The starting design is a nanobody modelled against the DNA-binding transcriptional activator BglJ.

Target sequence: MENRIAKGNVALIEKCVMSSIGMKSLFDAFPDCQYKLHIFPTQSAFQKAMLSTPFSVVIFSLSAMREDRRMGLAYLAELAVNFPRVRRLVIADDDAEARLIDSLSPSPLDGVLSKASSLAQFAGKALFIIEQ

Starting nanobody: QVQLQESGGGVVGPGGSLRLACAFSGRIFNNFAIAWFRQTPGEERDFVAAIMLGMPITSYGDFVEGRFTITRDNAKNTVNLQMNFLKPEDTADYYCAAKDFRPYDSRYAYWGQGTQVTVSS

A model of the two together, with the target as the first chain:
Amino acid sequence: MENRIAKGNVALIEKCVMSSIGMKSLFDAFPDCQYKLHIFPTQSAFQKAMLSTPFSVVIFSLSAMREDRRMGLAYLAELAVNFPRVRRLVIADDDAEARLIDSLSPSPLDGVLSKASSLAQFAGKALFIIEQ
Amino acid sequence: QVQLQESGGGVVGPGGSLRLACAFSGRIFNNFAIAWFRQTPGEERDFVAAIMLGMPITSYGDFVEGRFTITRDNAKNTVNLQMNFLKPEDTADYYCAAKDFRPYDSRYAYWGQGTQVTVSS
């Protein structure tokens, strides 16, 4: 229990319950994983947690960001300015959106994930990026 | 150069109240988050409360359970912790700490010297 907190904290900002459960289940399946996953349904909940918990990785769902009206490519550029010392990933709604974001140069992100991926591919890619 | 100075610690009986203050100087106050931590000898620091100075966002450790209130005074560049209904287990050194929030830093990099709170019968 206590060992899982020693390495780092990962924030997932995501409203979709099924995606959140899937990601949590895959993190739990790696008992040697030194990262703890925290899931926030809103950006406001994440901002509150940032006061007490040091996050080293942040994963933003673009669908959750659109509902909070903080959308578009300008927002992605702001992530790099506002979170320069944190690994930044986004979850795109489909593969086409993911490829568009992934084609940005220079990239404001450490990785882009797609909801169209299988759950195993999604979590595997996320964990690979987080661990470097 | 960011500097933090705590005050207001002391000795109080169970159920009593204390008000801690953290004076901040050296950089733009509103670009920071300010937190209180506490520590007993031989243990790791516990998160007590925090306030984001540029937004109306606060957070409290679970053990606080509504007994403490963190507030800010922008005119004096201070953050206050009102502690009510104090219990013997609240006895600790209390530290004020600050982190950059614009841009975000995950670490509380700046720390005060601490102030002792003792709750005894």

Numbering runs sequentially along each chain, with no antibody scheme. The nanobody's CDR2 loop and framework Phe47 sit on a target helix bearing Gln47, Lys48, Leu51 and Ser52. CDR3 hydrogen-bonds to that helix's backbone and reaches the target loops around Pro54 and Arg85. Every structure and binding outcome here is computed, with nothing measured.

A script picks the mutations, always in the nanobody, and applies them to the best design so far, called the template.

Q: Do Pro103 to Asp and Tyr104 to Glu help, hurt or make no difference?

A: They help, in the prediction, and this becomes the template. CDR3 gives up Pro103's contact with target Pro84 and Tyr104's with target Met50, Asn82, Phe83 and Val86. Glu104 now rests against target Arg85, which Asp103 grazes. Acids plausibly suit that positive neighbour, though neither forms a salt bridge. The nanobody also shifts, bringing its Asn31 into hydrogen bonds with the backbone of target Val81 and Asn82, and its Met52 onto target Phe83.

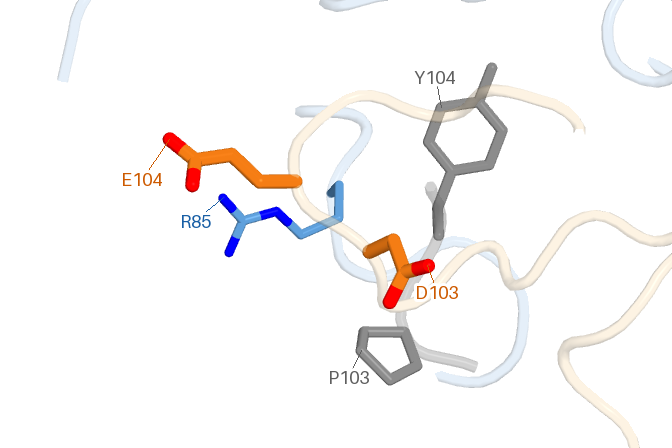
Tyr104 to Glu and Pro103 to Asp, with the old binder laid onto the new pose, old side chains gray, new ones orange and target Arg85 blue. Dashes in these pictures mark polar contacts in a single prediction; the text counts only contacts that most of the models share.

Q: Is binding preserved with Lys99 to Arg, Phe101 to Gly and Tyr108 to Trp?

A: No, predicted binding falls sharply, and the nanobody has no reliable placement. In the template, these CDR3 residues work together: Lys99 and Tyr108 hydrogen-bond to the backbone of target Met50 and Leu51, while Phe101 covers target Leu51 and Phe83. Glycine removes that cover, and the other replacements reshape the hydrogen-bond donors.

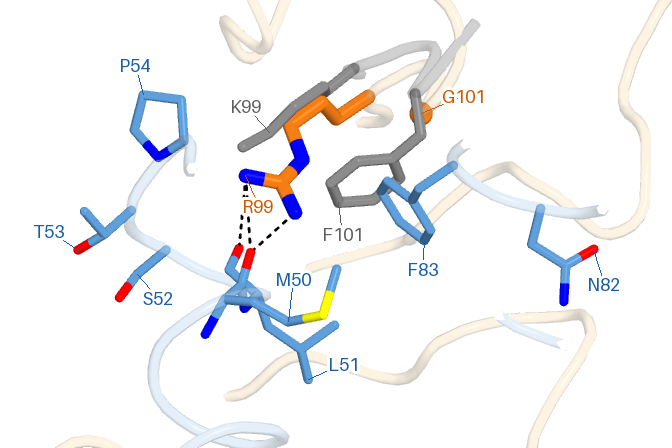
Lys99 to Arg and Phe101 to Gly near target Met50, Leu51 and Phe83.

Q: Do Ala33 to Val, Ser106 to Tyr and Tyr108 to Phe make a stronger or weaker binder?

A: Much weaker, by prediction, with no dependable pose. Ala33 in CDR1 and Ser106 in CDR3 only brushed target Leu51 and Pro54, respectively, and both grow. Phe108 lacks the hydroxyl that bonded to target Leu51's backbone, a plausible contributor.

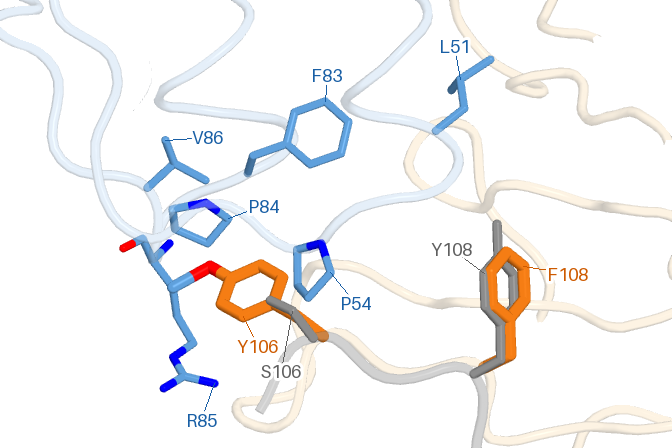
Ser106 to Tyr and Tyr108 to Phe near target Leu51, Pro54 and Arg85.

Q: With Asn31 to Leu, Thr58 to Pro and Lys99 to Met, is binding tightened or loosened?

A: Greatly loosened, by the look of the model, which settles on no clear pose. Leucine and methionine side chains cannot make the hydrogen bonds that Asn31 and Lys99 offered the target backbone. Proline may also strain CDR2, where Thr58 skimmed target Lys48 and Leu51.

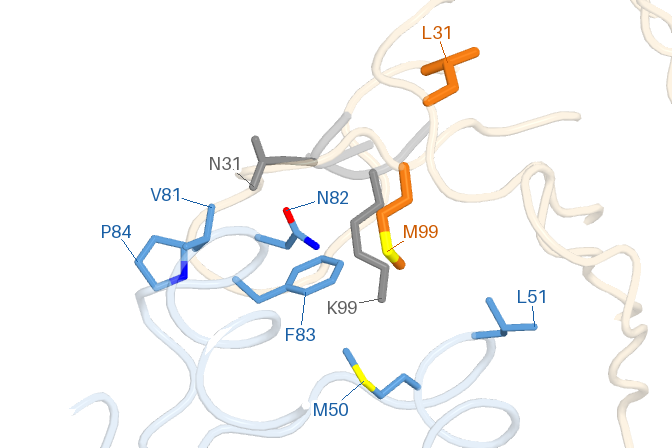
Lys99 to Met and Asn31 to Leu near target Met50, Val81 and Asn82.

Q: How do Met55 to Gln, Ser106 to Leu and Arg107 to Leu rate?

A: They are predicted to help, and all carry into the new template. Ser106 hardly reached target Pro54, and Arg107 had no lasting contact. Both leucines now press on that proline, with Leu106 also meeting target Arg85. A proline ring and an arginine's carbon stem offer nonpolar surface, which may explain the gain. In CDR2, Gln55 makes only light contact, giving up methionine's packing against target Glu78, Asn82 and Phe83.

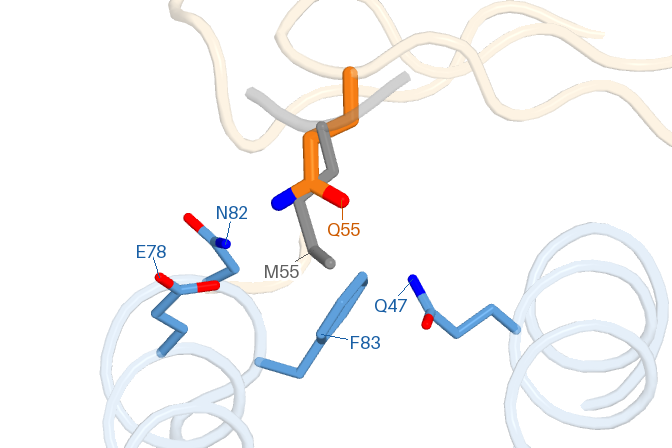
Met55 to Gln near target Gln47, Glu78, Asn82 and Phe83.

Q: Does binding hold up with Met52 to Leu, Asp103 to Ser and Glu104 to Leu?

A: No, it is predicted to drop. Met52 in CDR2 lay against target Phe83, which the shorter, branched leucine only grazes. Positions 103 and 104 still touch target Arg85 but lose their negative charges, and the nanobody's Leu106 slips off target Pro54. Poorer packing and lost charge attraction could both matter.

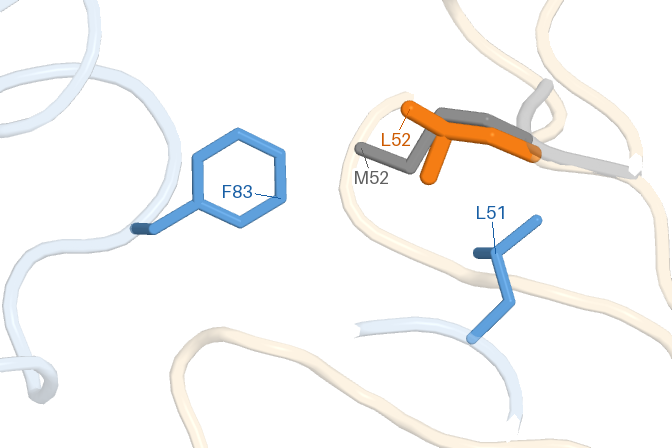
Met52 to Leu near target Leu51 and Phe83.

Q: Is the design with Asn31 to Asp, Ser59 to Pro and Leu106 to Val stronger or weaker than the template?

A: Far weaker in the model, with its position left uncertain. Asn31 and Ser59 hydrogen-bonded to the backbone of target Asn82 and Lys48, respectively, and neither replacement side chain normally donates a hydrogen bond. Valine also shortens the reach toward target Pro54 and Arg85.

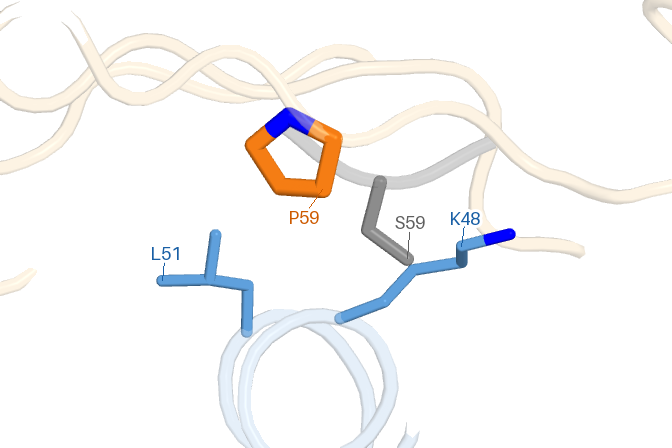
Ser59 to Pro near target Lys48 and Leu51.

Q: Do Ala33 to Leu, Phe101 to Ile and Glu104 to Tyr tighten or loosen binding?

A: They loosen predicted binding greatly, leaving no trustworthy pose. Phe101 spanned target Met50, Leu51 and Phe83, and isoleucine may be the wrong shape for that despite being hydrophobic. Leu33 adds bulk near target Leu51, while Tyr104 removes an acid beside target Arg85.

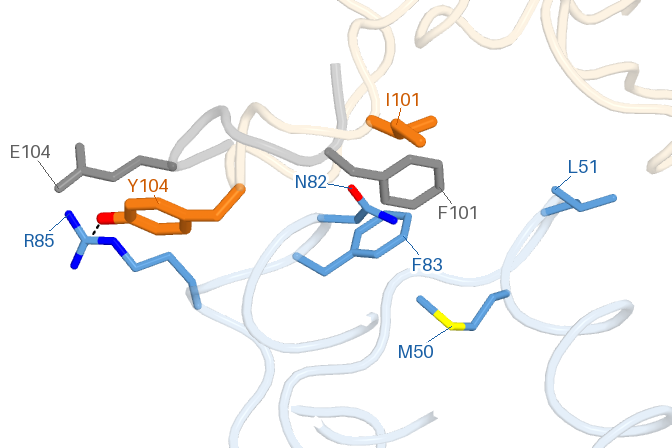
Phe101 to Ile and Glu104 to Tyr near target Met50, Phe83 and Arg85.

Q: Are Leu106 to Ile, Leu107 to Phe and Tyr108 to Thr helpful, harmful or neutral?

A: Very harmful, the prediction says, and no convincing pose emerges. Both leucines on target Pro54 change shape. Threonine keeps a hydroxyl at 108, but is probably too short to reach target Leu51's backbone as tyrosine did.

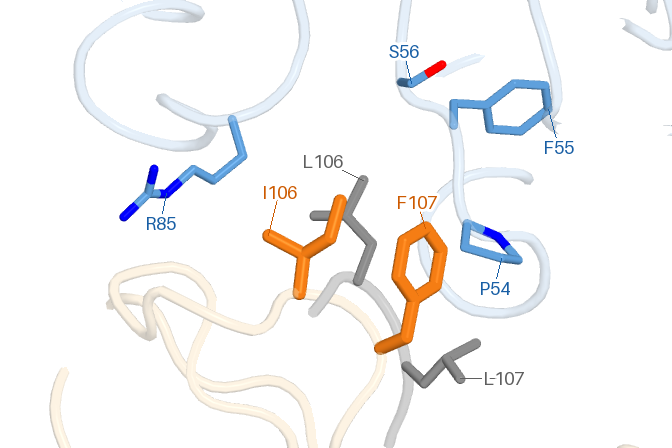
Leu106 to Ile and Leu107 to Phe, laid onto the template's pose near target Pro54 and Arg85.

Q: Is binding preserved with Ile51 to Thr, Arg102 to Ser and Leu106 to Phe?

A: No, modelled binding is much reduced. Position 51 in CDR2 grazes target Leu51 either way, and Phe106 keeps leucine's partners. However, the backbone hydrogen bond from CDR3 position 102 to target Arg85 disappears, as do the nanobody's Asn31 bond to target Asn82 and Leu107 contact with target Pro54. The loop may be sitting less snugly.

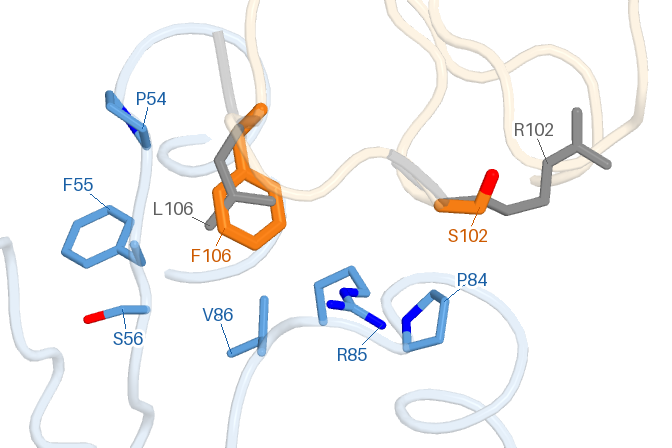
Leu106 to Phe and Arg102 to Ser near target Pro54, Pro84 and Arg85.

Q: Do Ile57 to Tyr, Asp103 to Ile and Tyr108 to Phe give a stronger or weaker binder?

A: A far weaker one is predicted, without a settled pose. Ile57 in CDR2 fitted against target Gln47, Lys48 and Leu51, where a large ring may crowd the helix. The design also sheds an acid near target Arg85 and the hydrogen-bonding hydroxyl at 108.

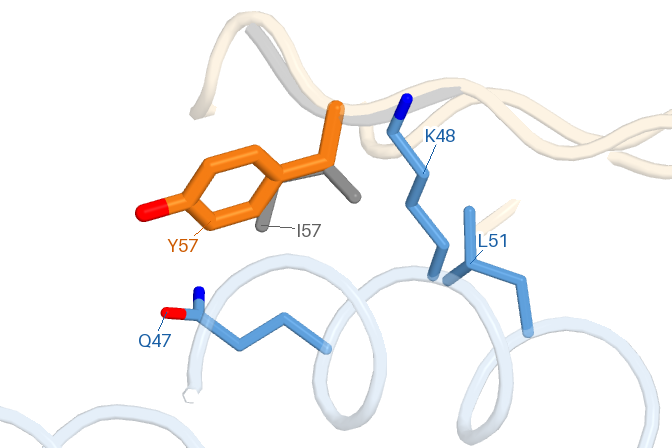
Ile57 to Tyr, laid onto the template's pose near target Gln47, Lys48 and Leu51.

Q: With Ser59 to Asp, Phe101 to Tyr and Tyr108 to Ala, is the grip tighter or looser?

A: Much looser, as computed, and the model cannot place the nanobody with confidence. Asp59 and Ala108 lack the hydroxyls that reached the backbone of target Lys48 and Leu51. Tyr101 brings a polar group to a hydrophobic patch, which could add to the cost.

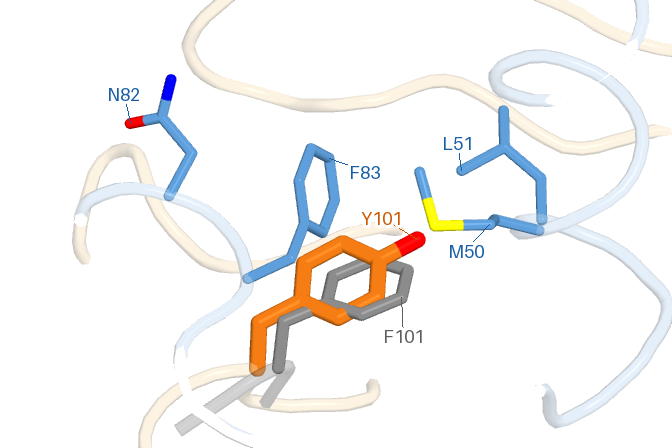
Phe101 to Tyr, laid onto the template's pose near target Met50, Leu51 and Phe83.

Q: Do Phe101 to Ser, Asp103 to Ser and Leu106 to Glu help, hurt or leave things level?

A: They hurt badly in the prediction, and the pose moves. Ser101 still meets target Phe83 and gains a hydrogen bond to target Asn82's backbone, but abandons target Met50 and Leu51. Ser103 and Glu106 make no lasting contact. New hydrogen bonds, including one from the nanobody's Gln55 to target Gln47, apparently cannot replace the hydrophobic packing.

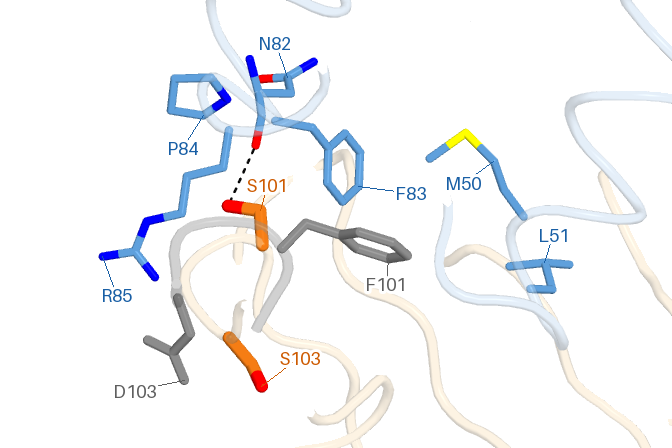
Phe101 to Ser and Asp103 to Ser near target Asn82, Phe83 and Arg85.

Q: Does binding survive Ala50 to His, Leu106 to Ile and Tyr108 to Trp?

A: Predicted binding drops steeply, and no reliable pose remains. Little Ala50 in CDR2 sat directly against target Leu51, so histidine may not fit. Trp108 changes the donor facing that same residue's backbone, and Ile106 moves the side-chain branch beside target Pro54.

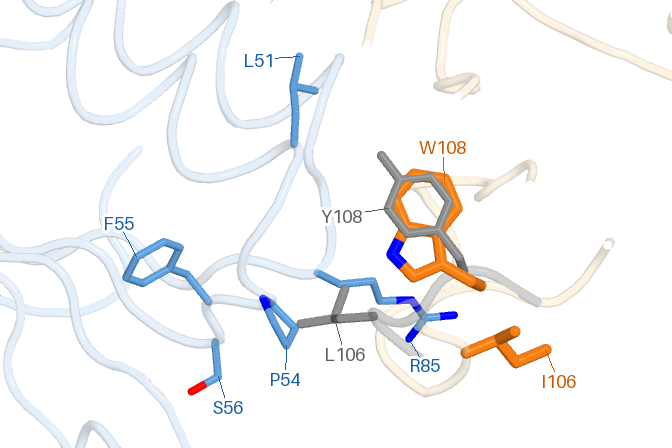
Leu106 to Ile and Tyr108 to Trp, laid onto the template's pose near target Leu51 and Pro54.

Q: Is the nanobody stronger or weaker with Ile51 to Asp, Ser59 to Trp and Phe101 to Tyr?

A: It is expected to be far weaker, and its pose is unresolved. Tryptophan may overfill Ser59's place against target Lys48 and Leu51, and Tyr101 adds polarity near target Phe83. Ile51 scarcely touched the target, but usually points into a nanobody's core, where a charge could disturb folding.

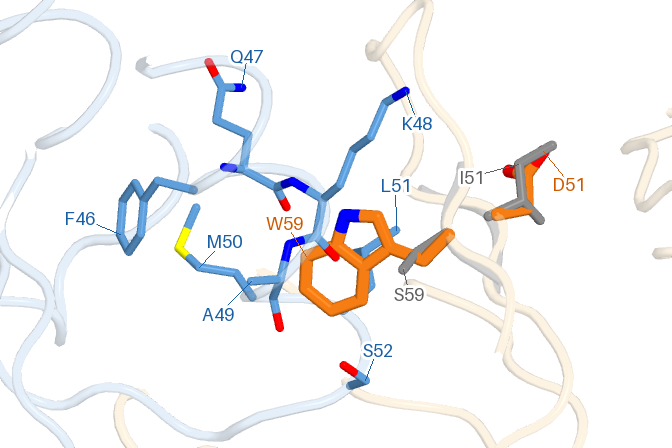
Ser59 to Trp and Ile51 to Asp, laid onto the template's pose near target Lys48 and Leu51.

Q: With Arg102 to Ser and Leu106 to Tyr, is binding tightened or loosened?

A: Loosened, going by the model. Tyr106 retains contact with target Pro54 and Arg85 and adds a hydrogen bond to the latter's backbone. Yet the nanobody's hydrogen bonds from positions 102 and 31 vanish, and its Leu107 leaves target Pro54. The earlier Ser102 design lost the same contacts, but it also had a ring at 106, so either change could be responsible.

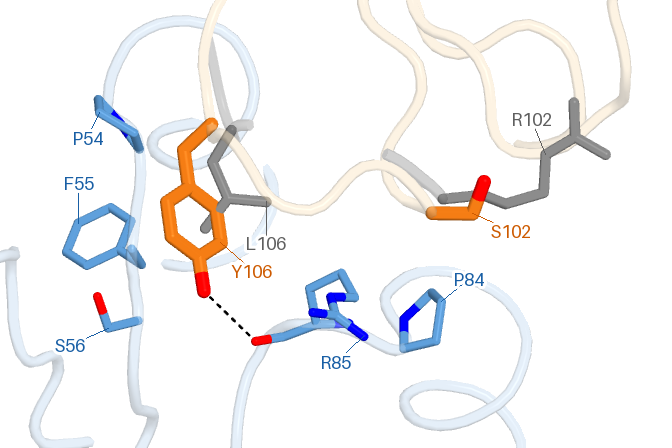
Leu106 to Tyr and Arg102 to Ser near target Pro54, Pro84 and Arg85.

Q: How do Phe29 to Ser, Ile57 to Val and Asp100 to Asn rate?

A: They help predicted binding, and this becomes the template. Positions 29 in CDR1 and 100 in CDR3 have no stable target contact before or after. Val57 stays on target Gln47 and Lys48 but lets go of target Leu51, as does Phe101, and the nanobody's Asn31 and Ser59 lose their hydrogen bonds. The contacts do not explain this gain.

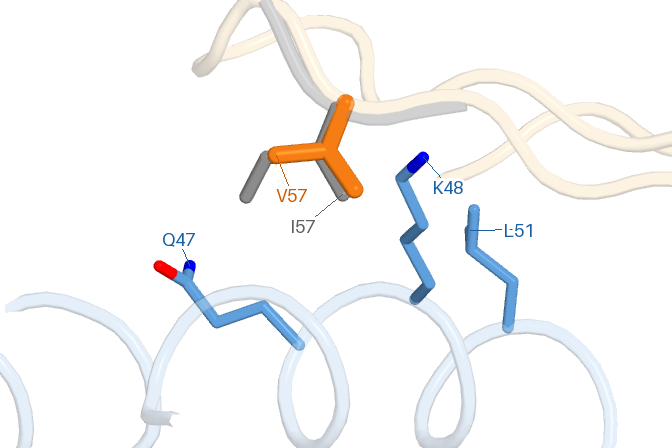
Ile57 to Val near target Gln47, Lys48 and Leu51.

Q: Is binding preserved with Gln55 to Met, Leu106 to Ser and Leu107 to Tyr?

A: No, the model has it reduced. Met55 adds packing against target Gln47 and Phe83, and the nanobody's Asn31 regains hydrogen bonds. But Ser106 only skims target Pro54, Tyr107 finds no lasting partner, and framework Phe47 leaves the target helix. This suggests the leucine pair is worth more than methionine at 55.

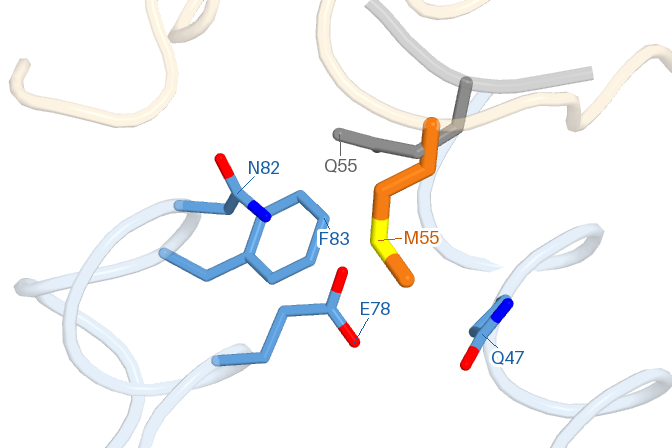
Gln55 to Met near target Gln47, Glu78, Asn82 and Phe83.

The best design overall carries Phe29 to Ser, Met55 to Gln, Ile57 to Val, Asp100 to Asn, Pro103 to Asp, Tyr104 to Glu, Ser106 to Leu and Arg107 to Leu. Its predicted binding is far better than the starting design's, though confidence in its interface is only moderate.

Final nanobody: QVQLQESGGGVVGPGGSLRLACAFSGRISNNFAIAWFRQTPGEERDFVAAIMLGQPVTSYGDFVEGRFTITRDNAKNTVNLQMNFLKPEDTADYYCAAKNFRDEDLLYAYWGQGTQVTVSS

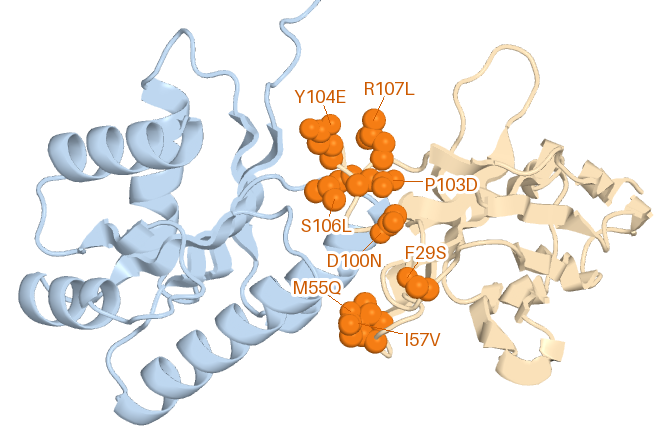
The whole final complex, with the target pale blue, the binder pale orange and side chains that differ from the start as orange spheres.

So what does BglJ want? Mutations always came in groups, so each preference is an inference. The predictions favor hydrophobic cover for target Met50, Leu51 and Phe83, supplied by the nanobody's Phe47, Ala50, Met52 and Phe101. They favor compact side chains against the helix, namely Ala50, Val57 and Ser59, and long hydrogen-bond donors, Lys99 and Tyr108, to reach its backbone. On the target loops, they favor Leu106 and Leu107 over Pro54, Arg102 with its backbone bond to Arg85, and, more tentatively, acids at 103 and 104.

They count against adding bulk at nanobody positions 33, 50, 57 and 59, replacing Lys99, Phe101 or Tyr108 even with close relatives, and trading hydrophobic packing for new hydrogen bonds.